The target was a lysozyme from an unclassified Caudoviricetes phage: MKSGMNSEGLEVSGLDYFKQRVSDAFRIEKGSIPTARAYGSRLGELVDRNVDEDFQMSVYERILEAFEEPENDLLDGKLKTVSISTEGNKTLISVRCVFNGQDVELKGLTYE

The starting binder was a nanobody (VHH): QVQLQESGGGLVQAGGSLRLSCAASEHSDSIIATGWFRQAPGKEREFVAAIYSNGMLLYYADSVKGRFTISRDNAKRTQYLQMSSLKPEDTAVYYCAALIVRGSVRDPDSYDYWGQGTQVTVSS

The two are predicted to dock like this:
């Protein structure tokens, strides 16, 4: 079972570690770590963009890219869906995937 | 020509659930997305949800987010709208539609093929 350390220095493994790996890969901009230039995502490029149909596909493409990048260490999970909705001026993004045979939902991407 | 047929509508009490189905008469590789719209008496047709042809990108109207789930079974050429926590405000005729030419999935004028509609009535 893969394991790692969270931001508080505590060991995390299994599903919780997988969720952390996804969150970290989405948060860190691809190319920003000199010794791991492929690590991360291009989701940061979407900050402050208008929500339209080009935006939805752009979000999906960047999430798929992050899941397919071997340096992100997400290949033990499988992306299933990206769901987008709006709430007032916010864009809400949810990602569903399969990890260890379980359907897992990852929420927390909000854009304005 | 793609023909779309909705089914699964009916009468349900508030808080209840229904599952709508939309079956296509034939496969079309040109479909970009399929969507659900609804129209209540005296109102314009409004967007509910859409699923892109890859089956992985989903888009929901704010009013149904968290309560409705759109999904797709490619082998059956069928898409589904699972509706839960239904409210009287959800009462409408529900239509499925297919988008062939690139356009806004939220705009009913972008859709090229439409089903006949299925009535959903939510009693209080």
């Amino acid at each position: 079972m893969k394991s790692g350390m969270n931001s508080e220095g505590l060991e995390v493994s299994g599903l919780d570690y997988f969720k952390q790996r996804v969150s970290d890969a989405f948060r860190i901009e691809k190319g920003s770590i000199p010794t791991a230039r492929a690590y991360g995502s291009r989701l940061g490029e979407l900050v402050d963009r208008n929500v339209d149909e080009d935006f939805q596909m752009s979000v999906y493409e960047r999430i798929l890219e992050a899941f397919e990048e071997p340096e992100n260490d997400l290949l033990d999970g499988k992306l299933k869906t990206v769901s987008i909705s709006t709430e007032g001026n916010k864009t809400l993004i949810s990602v569903r995937c399969v990890f260890n045979g379980q359907d897992v939902e990852l929420k927390g991407l909000t854009y304005e | 020509q793609v023909q779309l047929q909705e089914s699964g509508g009916g009468l349900v009490q508030a808080g209840g659930s229904l599952r709508l189905s939309c079956a296509a008469s034939e496969h079309s590789d040109s479909i970009i997305a399929t969507g659900w719209f609804r129209q209540a008496p005296g109102k314009e047709r409004e967007f509910v949800a859409a699923i892109y042809s890859n089956g992985m990108l989903l888009y929901y109207a704010d009013s149904v987010k968290g309560r409705f789930t759109i999904s797709r079974d490619n082998a059956k050429r069928t898409q589904y709208l699972q509706m839960s926590s239904l409210k009287p405000e959800d009462t409408a005729v529900y239509y499925c539609a297919a988008l062939i030419v690139r356009g806004s999935v939220r705009d009913p004028d972008s859709y090229d093929y439409w089903g006949q509609g299925t009535q959903v009535t939510v009693s209080s």

The site combined a helical stretch of the target, bearing Glu53, Asp54, Gln56, Met57 and Tyr60, with a strand running from Leu79 to Glu87. All complexes were modelled, and every binding outcome was a prediction drawn from them rather than a measurement. Residues are numbered sequentially along each chain, not by an antibody scheme, and all substitutions were in the binder.

At the outset, the binder's CDR2 lay along the target strand. Its Met56 and Leu58, with framework Tyr60, made backbone hydrogen bonds to target Val82 and Ile84, while binder Leu57 nestled between strand and helix. Framework Asp62 and Lys65 met the far end of the strand. On the helical side, binder Tyr52 rested on target Met57, and Arg102 of CDR3 formed a salt bridge with target Asp54.

## Variant 1

Y52M in CDR2 with R106F in CDR3 greatly reduced predicted binding. Binder Tyr52 had covered target Met57, whereas Arg106 had only grazed target Val51. The variant could not be placed reliably, so neither substitution could be singled out, and the starting design remained the current lead.

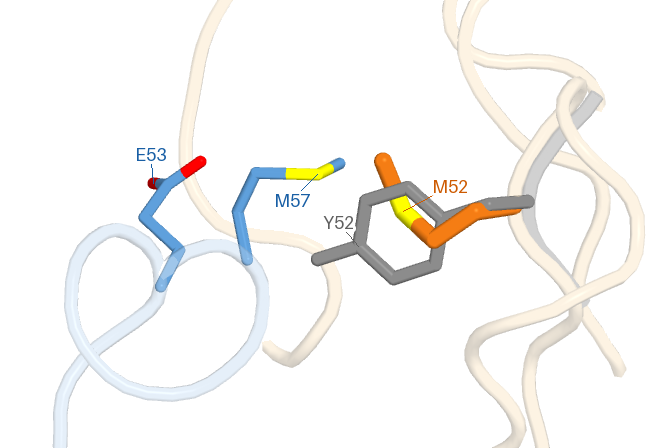
Y52M laid onto the earlier pose, with the old side chain gray, the new one orange, and target Glu53 and Met57 blue. Throughout, dashed lines are the polar contacts of just the one model drawn; a bond that most other predictions lack is treated as absent in the text.

## Variant 2

Y52W in CDR2 with S104P in CDR3 greatly improved predicted binding. Trp52 kept the contact with target Met57, and Pro104, like the serine, only brushed target Glu53. Binder Asn54 gained a hydrogen bond to target Tyr60, the Val105 backbone gained one to target Glu53, and Arg102 reached target Met57, although CDR2 lost packing against target Gln56 and Lys80. The broader indole may have seated the loops better around the methionine, but its effect was not isolated. This variant became the current lead.

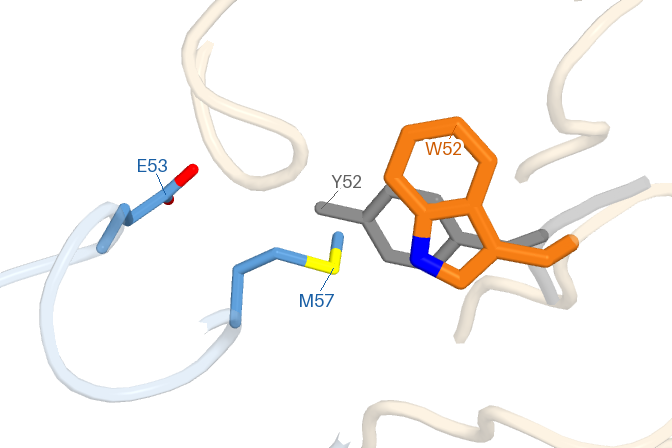
Y52W beside target Glu53 and Met57.

## Variant 3

The CDR2 pair L57G and L58F was predicted to be strongly deleterious. Leu57 had touched target Met57, Tyr60, Val82 and Ile84, while Leu58 lay over target Thr81 and Ser83. No dependable arrangement emerged, but glycine would be expected to leave a hydrophobic gap and loosen the paired backbone. Neither substitution was kept.

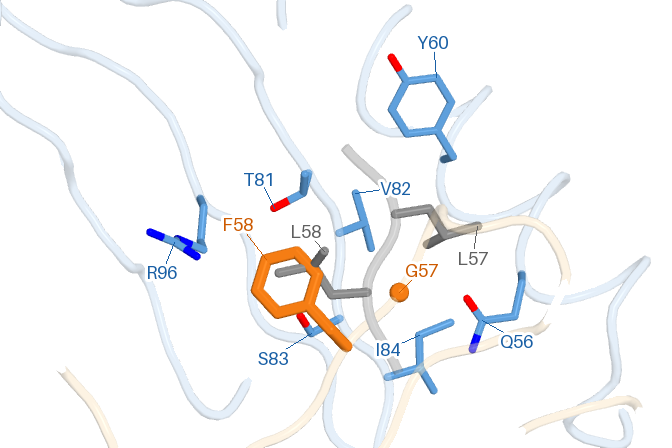
L57G and L58F with target Gln56, Tyr60, Thr81 to Ile84, and Arg96.

## Variant 4

With W52L and M56I in CDR2, predicted binding was sharply reduced. Leu52 made no steady contact where tryptophan had met target Met57. Ile56 preserved the methionine's contacts with target Tyr60, Leu79 and Val82, and added Thr81. In CDR3, Arg102 left target Met57, and Arg106 lost a salt bridge to target Glu53 and a hydrogen bond to Gln56. Removal of the aromatic ring seemed the likelier cause, and the current lead stood.

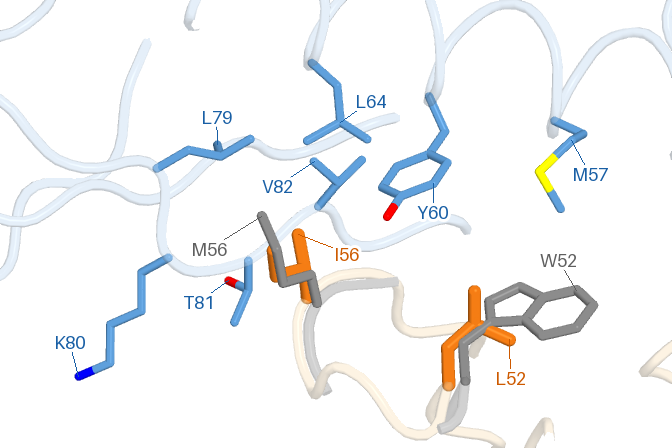
W52L and M56I with target Met57, Tyr60, Leu64, and Leu79 to Val82.

## Variant 5

Combining Y59E in CDR2 with G103P in CDR3 greatly reduced predicted binding. Tyr59 had leaned on target Ile84, and Gly103 had lightly touched target Glu53. A carboxylate beside isoleucine or a stiffened loop could each have been costly, but the modelled complex was too uncertain to tell. Both were discarded.

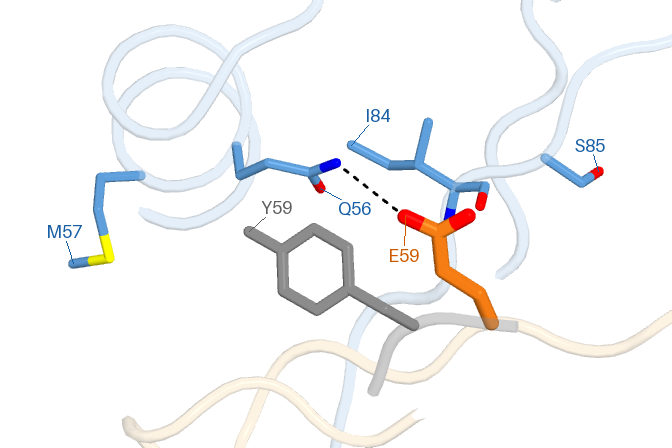
Y59E among target Gln56, Met57, Ile84 and Ser85.

## Variant 6

N54L and L58E, both in CDR2, were predicted to be highly deleterious and were dropped. No reliable binding mode was found. Leucine could not supply the side-chain hydrogen bonding of Asn54, whose partner was target Tyr60, and glutamate introduced charge where Leu58 had covered target Thr81 and Ser83. Either change might have sufficed.

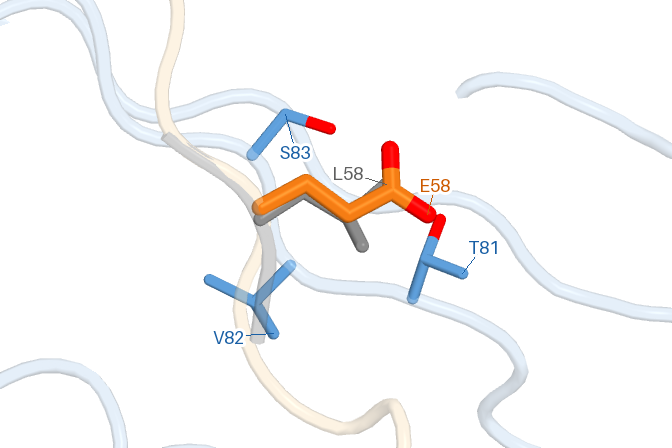
L58E superimposed on the earlier pose, with target Thr81, Val82 and Ser83.

## Variant 7

The CDR3 substitutions P104S and R106Y improved predicted binding. The restored Ser104 hydrogen-bonded to target Glu53, which proline had scarcely reached. Tyr106 gave up the arginine's salt bridge to that glutamate, but packed against it and target Gln56 while retaining a hydrogen bond to the latter. Binder Arg102 slipped off target Met57, and Asp62 came against the similarly charged target Glu87. The new packing and hydrogen bond apparently outweighed these costs, and both substitutions were carried forward.

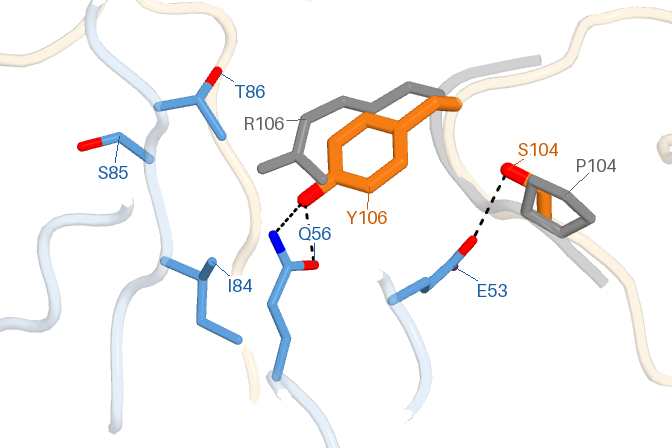
P104S and R106Y with target Glu53, Gln56, Ile84, Ser85 and Thr86.

## Variant 8

L57F in CDR2 with S104G in CDR3 left predicted binding much reduced and the current lead in place. The variant had no trustworthy placement. Phenylalanine may have been too bulky for the leucine's niche between target helix and strand, and glycine lacked the hydroxyl that Ser104 had offered target Glu53.

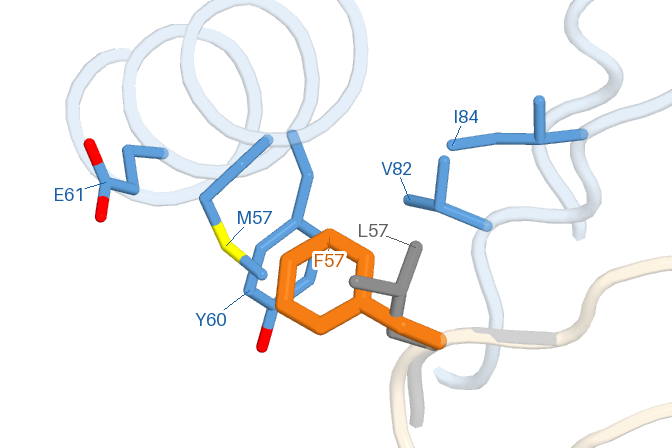
L57F laid onto the earlier pose, among target Met57, Tyr60, Glu61, Val82 and Ile84.

## Variant 9

Together, N54D and Y59H in CDR2 were predicted to be beneficial. Binder Asp54 kept the hydrogen bond to target Tyr60. His59 only skimmed target Gln56 and Ile84, whereas tyrosine had packed against the isoleucine, and framework Lys65 gained a hydrogen bond to target Ser85. A carboxylate may have been a better acceptor for the phenolic hydroxyl than an amide of the same length, although the two contributions could not be separated. The variant became the current lead.

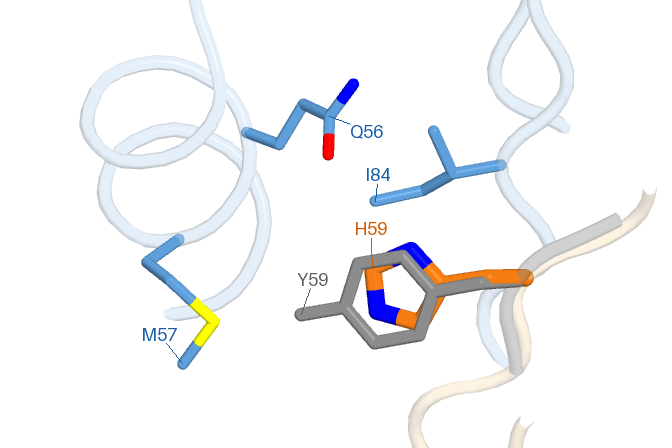
Y59H near target Gln56, Met57 and Ile84.

## Variant 10

D54E and L57Q in CDR2 greatly reduced predicted binding, gave no credible complex and were set aside. Glutamate kept the charge but lengthened the side chain that had bonded to target Tyr60. Glutamine brought an amide to the position facing target Met57, Val82 and Ile84, where a polar group was probably costly to bury.

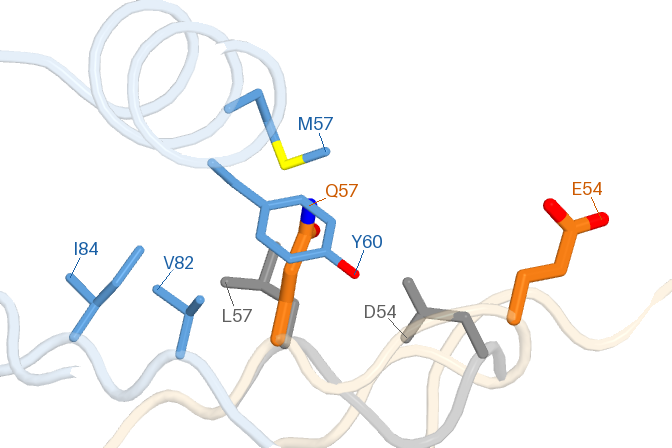
D54E and L57Q overlaid on the earlier pose, with target Met57, Tyr60, Val82 and Ile84.

## Variant 11

With G103K and S104W in CDR3, predicted binding was reduced. Lys103, like glycine, hardly touched target Glu53. Trp104 traded the serine's hydrogen bond for packing against target Asp52, Glu53 and Gln56. Binder Arg102 gained a salt bridge to target Glu53 and contact with Met57, and His59 settled on target Ile84. However, target Glu53 lost its hydrogen bond from the binder's Val105 backbone and its packing with Tyr106. The added contacts seemingly did not repay the disturbance around this glutamate, and the variant was not retained.

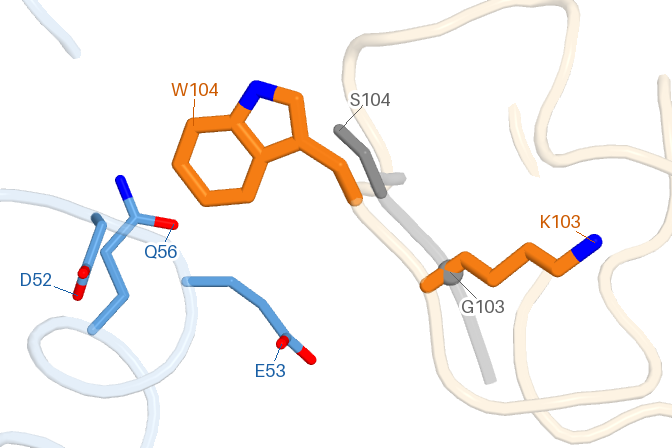
G103K and S104W beside target Asp52, Glu53 and Gln56.

## Variant 12

D54N in CDR2 with Y106W in CDR3 was predicted to be strongly deleterious, and the current lead stayed. The complex could not be modelled with confidence. Because Asn54 had bonded to target Tyr60 in earlier leads, suspicion fell more on tryptophan, which was larger than Tyr106 and lacked its hydroxyl for bonding to target Gln56.

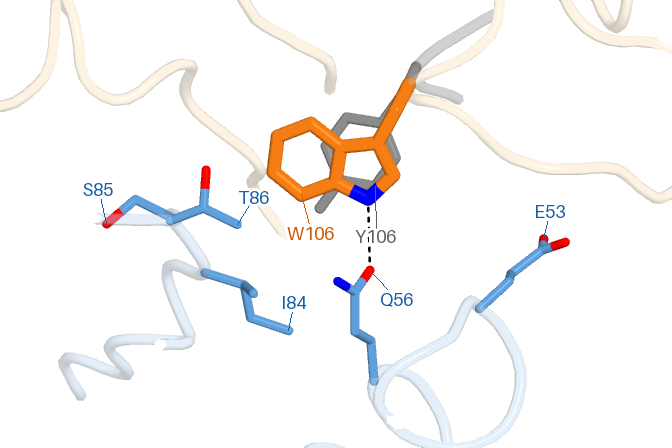
Y106W with target Glu53, Gln56, Ile84, Ser85 and Thr86.

## Variant 13

The CDR2 substitutions G55R and L58D sharply reduced predicted binding. Gly55 had sat at the fringe of target Lys80 and Thr81, while Leu58 had paired with the target strand. The new contacts were uncertain, but arginine may have strained the loop, and aspartate both favors strands poorly and offers little nonpolar surface. Neither was adopted.

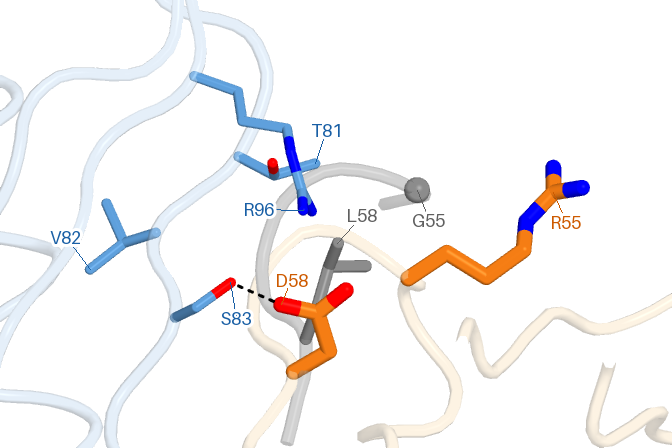
G55R and L58D with target Thr81, Val82, Ser83 and Arg96.

## Variant 14

For L58I in CDR2 with G103F in CDR3, predicted binding was greatly reduced, and the pair was dropped. No reliable geometry was available to explain this. Branching near the backbone might have spoiled the fit of binder position 58 over target Thr81 and Ser83, or the loop beside target Glu53 might have depended on the flexibility of Gly103.

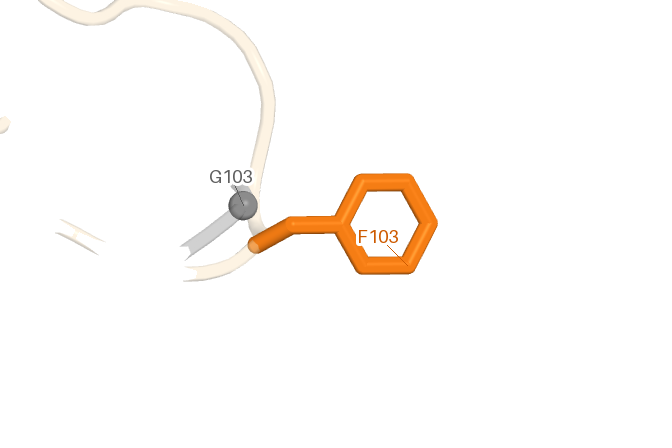
G103F laid onto the earlier pose, with no target residue close enough to be drawn.

## Variant 15

R102K and Y106G in CDR3 were predicted to be highly deleterious. Lys102 lay against target Glu53 instead of forming the arginine's salt bridge with target Asp54, so positive charge alone did not preserve that pairing here. Gly106 kept none of the tyrosine's contacts with target Glu53 and Gln56, and binder Lys65 lost its packing against target Ser85. CDR3 appeared to have lost two anchors at once, and the current lead was retained.

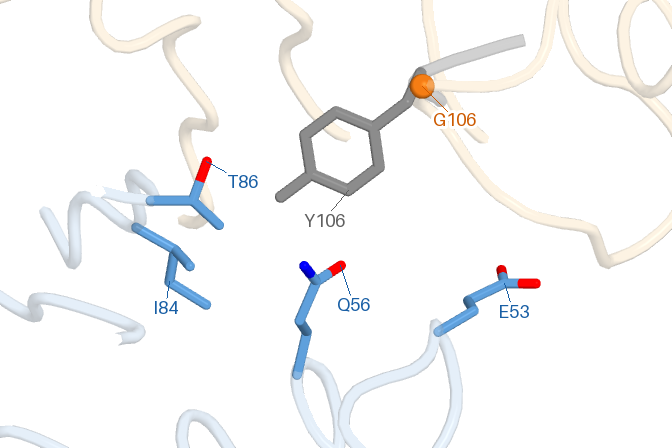
Y106G near target Glu53, Gln56, Ile84 and Thr86.

## Variant 16

At the same positions, R102I and Y106F greatly reduced predicted binding and were discarded. The binder found no convincing placement. Isoleucine could not form a salt bridge with target Asp54, and phenylalanine kept the ring but had no hydroxyl to offer target Gln56. Both polar losses plausibly contributed.

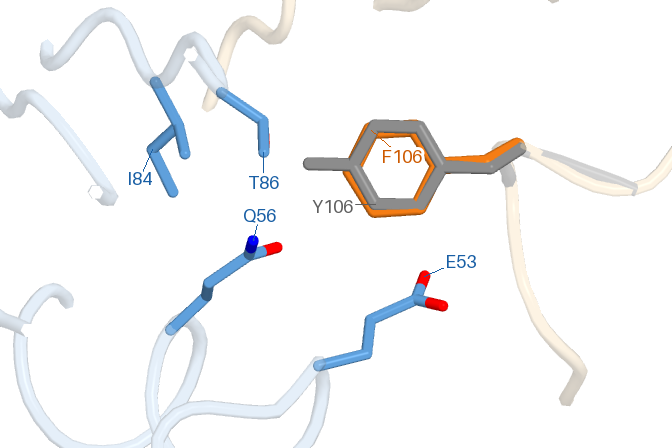
Y106F superimposed on the earlier pose, with target Glu53, Gln56, Ile84 and Thr86.

## Variant 17

D54Q with H59Y in CDR2 was predicted to be strongly deleterious and was not kept. The binding mode was again uncertain. Tyr59 had rested on target Ile84 in earlier leads, which made glutamine, longer than aspartate and uncharged, the more likely problem as a partner for target Tyr60.

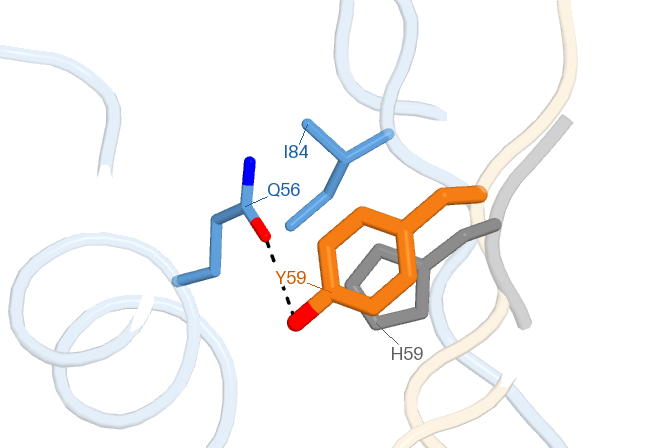
H59Y beside target Gln56 and Ile84.

## The final design

The best design was variant 9, which differed from the start by Y52W, N54D, Y59H and R106Y. Its predicted binding was greatly improved over the starting nanobody, and its interface was modelled with confidence.

Its sequence was: QVQLQESGGGLVQAGGSLRLSCAASEHSDSIIATGWFRQAPGKEREFVAAIWSDGMLLHYADSVKGRFTISRDNAKRTQYLQMSSLKPEDTAVYYCAALIVRGSVYDPDSYDYWGQGTQVTVSS

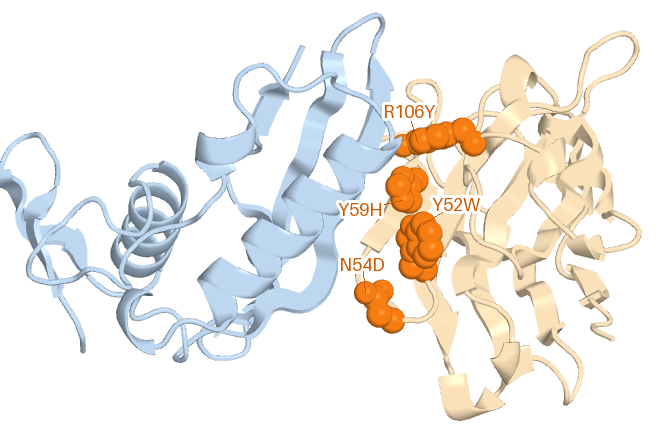
The whole final complex, with the target pale blue, the binder pale orange, and side chains that differ from the start as orange spheres.

The predictions favored a binder that paired its backbone with target Val82 and Ile84 and lined that pairing with nonpolar Met56, Leu57 and Leu58. Every variant that replaced either leucine fared far worse, though always with a second substitution. Against the target helix, they favored a large aromatic at binder position 52, preferably tryptophan, over target Met57, and a short hydrogen-bonding residue at binder position 54 for target Tyr60, with aspartate doing best alongside His59.

In CDR3, the preferred arrangement had Arg102 paired with target Asp54, Ser104 and the Val105 backbone bonded to target Glu53, and Tyr106 supplying both packing and a hydrogen bond at target Gln56. Within the limits of paired substitutions, the predictions argued against charge, polarity or altered shape at binder positions 57 and 58, longer side chains at 54, replacing Gly55 or Gly103, and trading the polar contacts of CDR3 for hydrophobic bulk.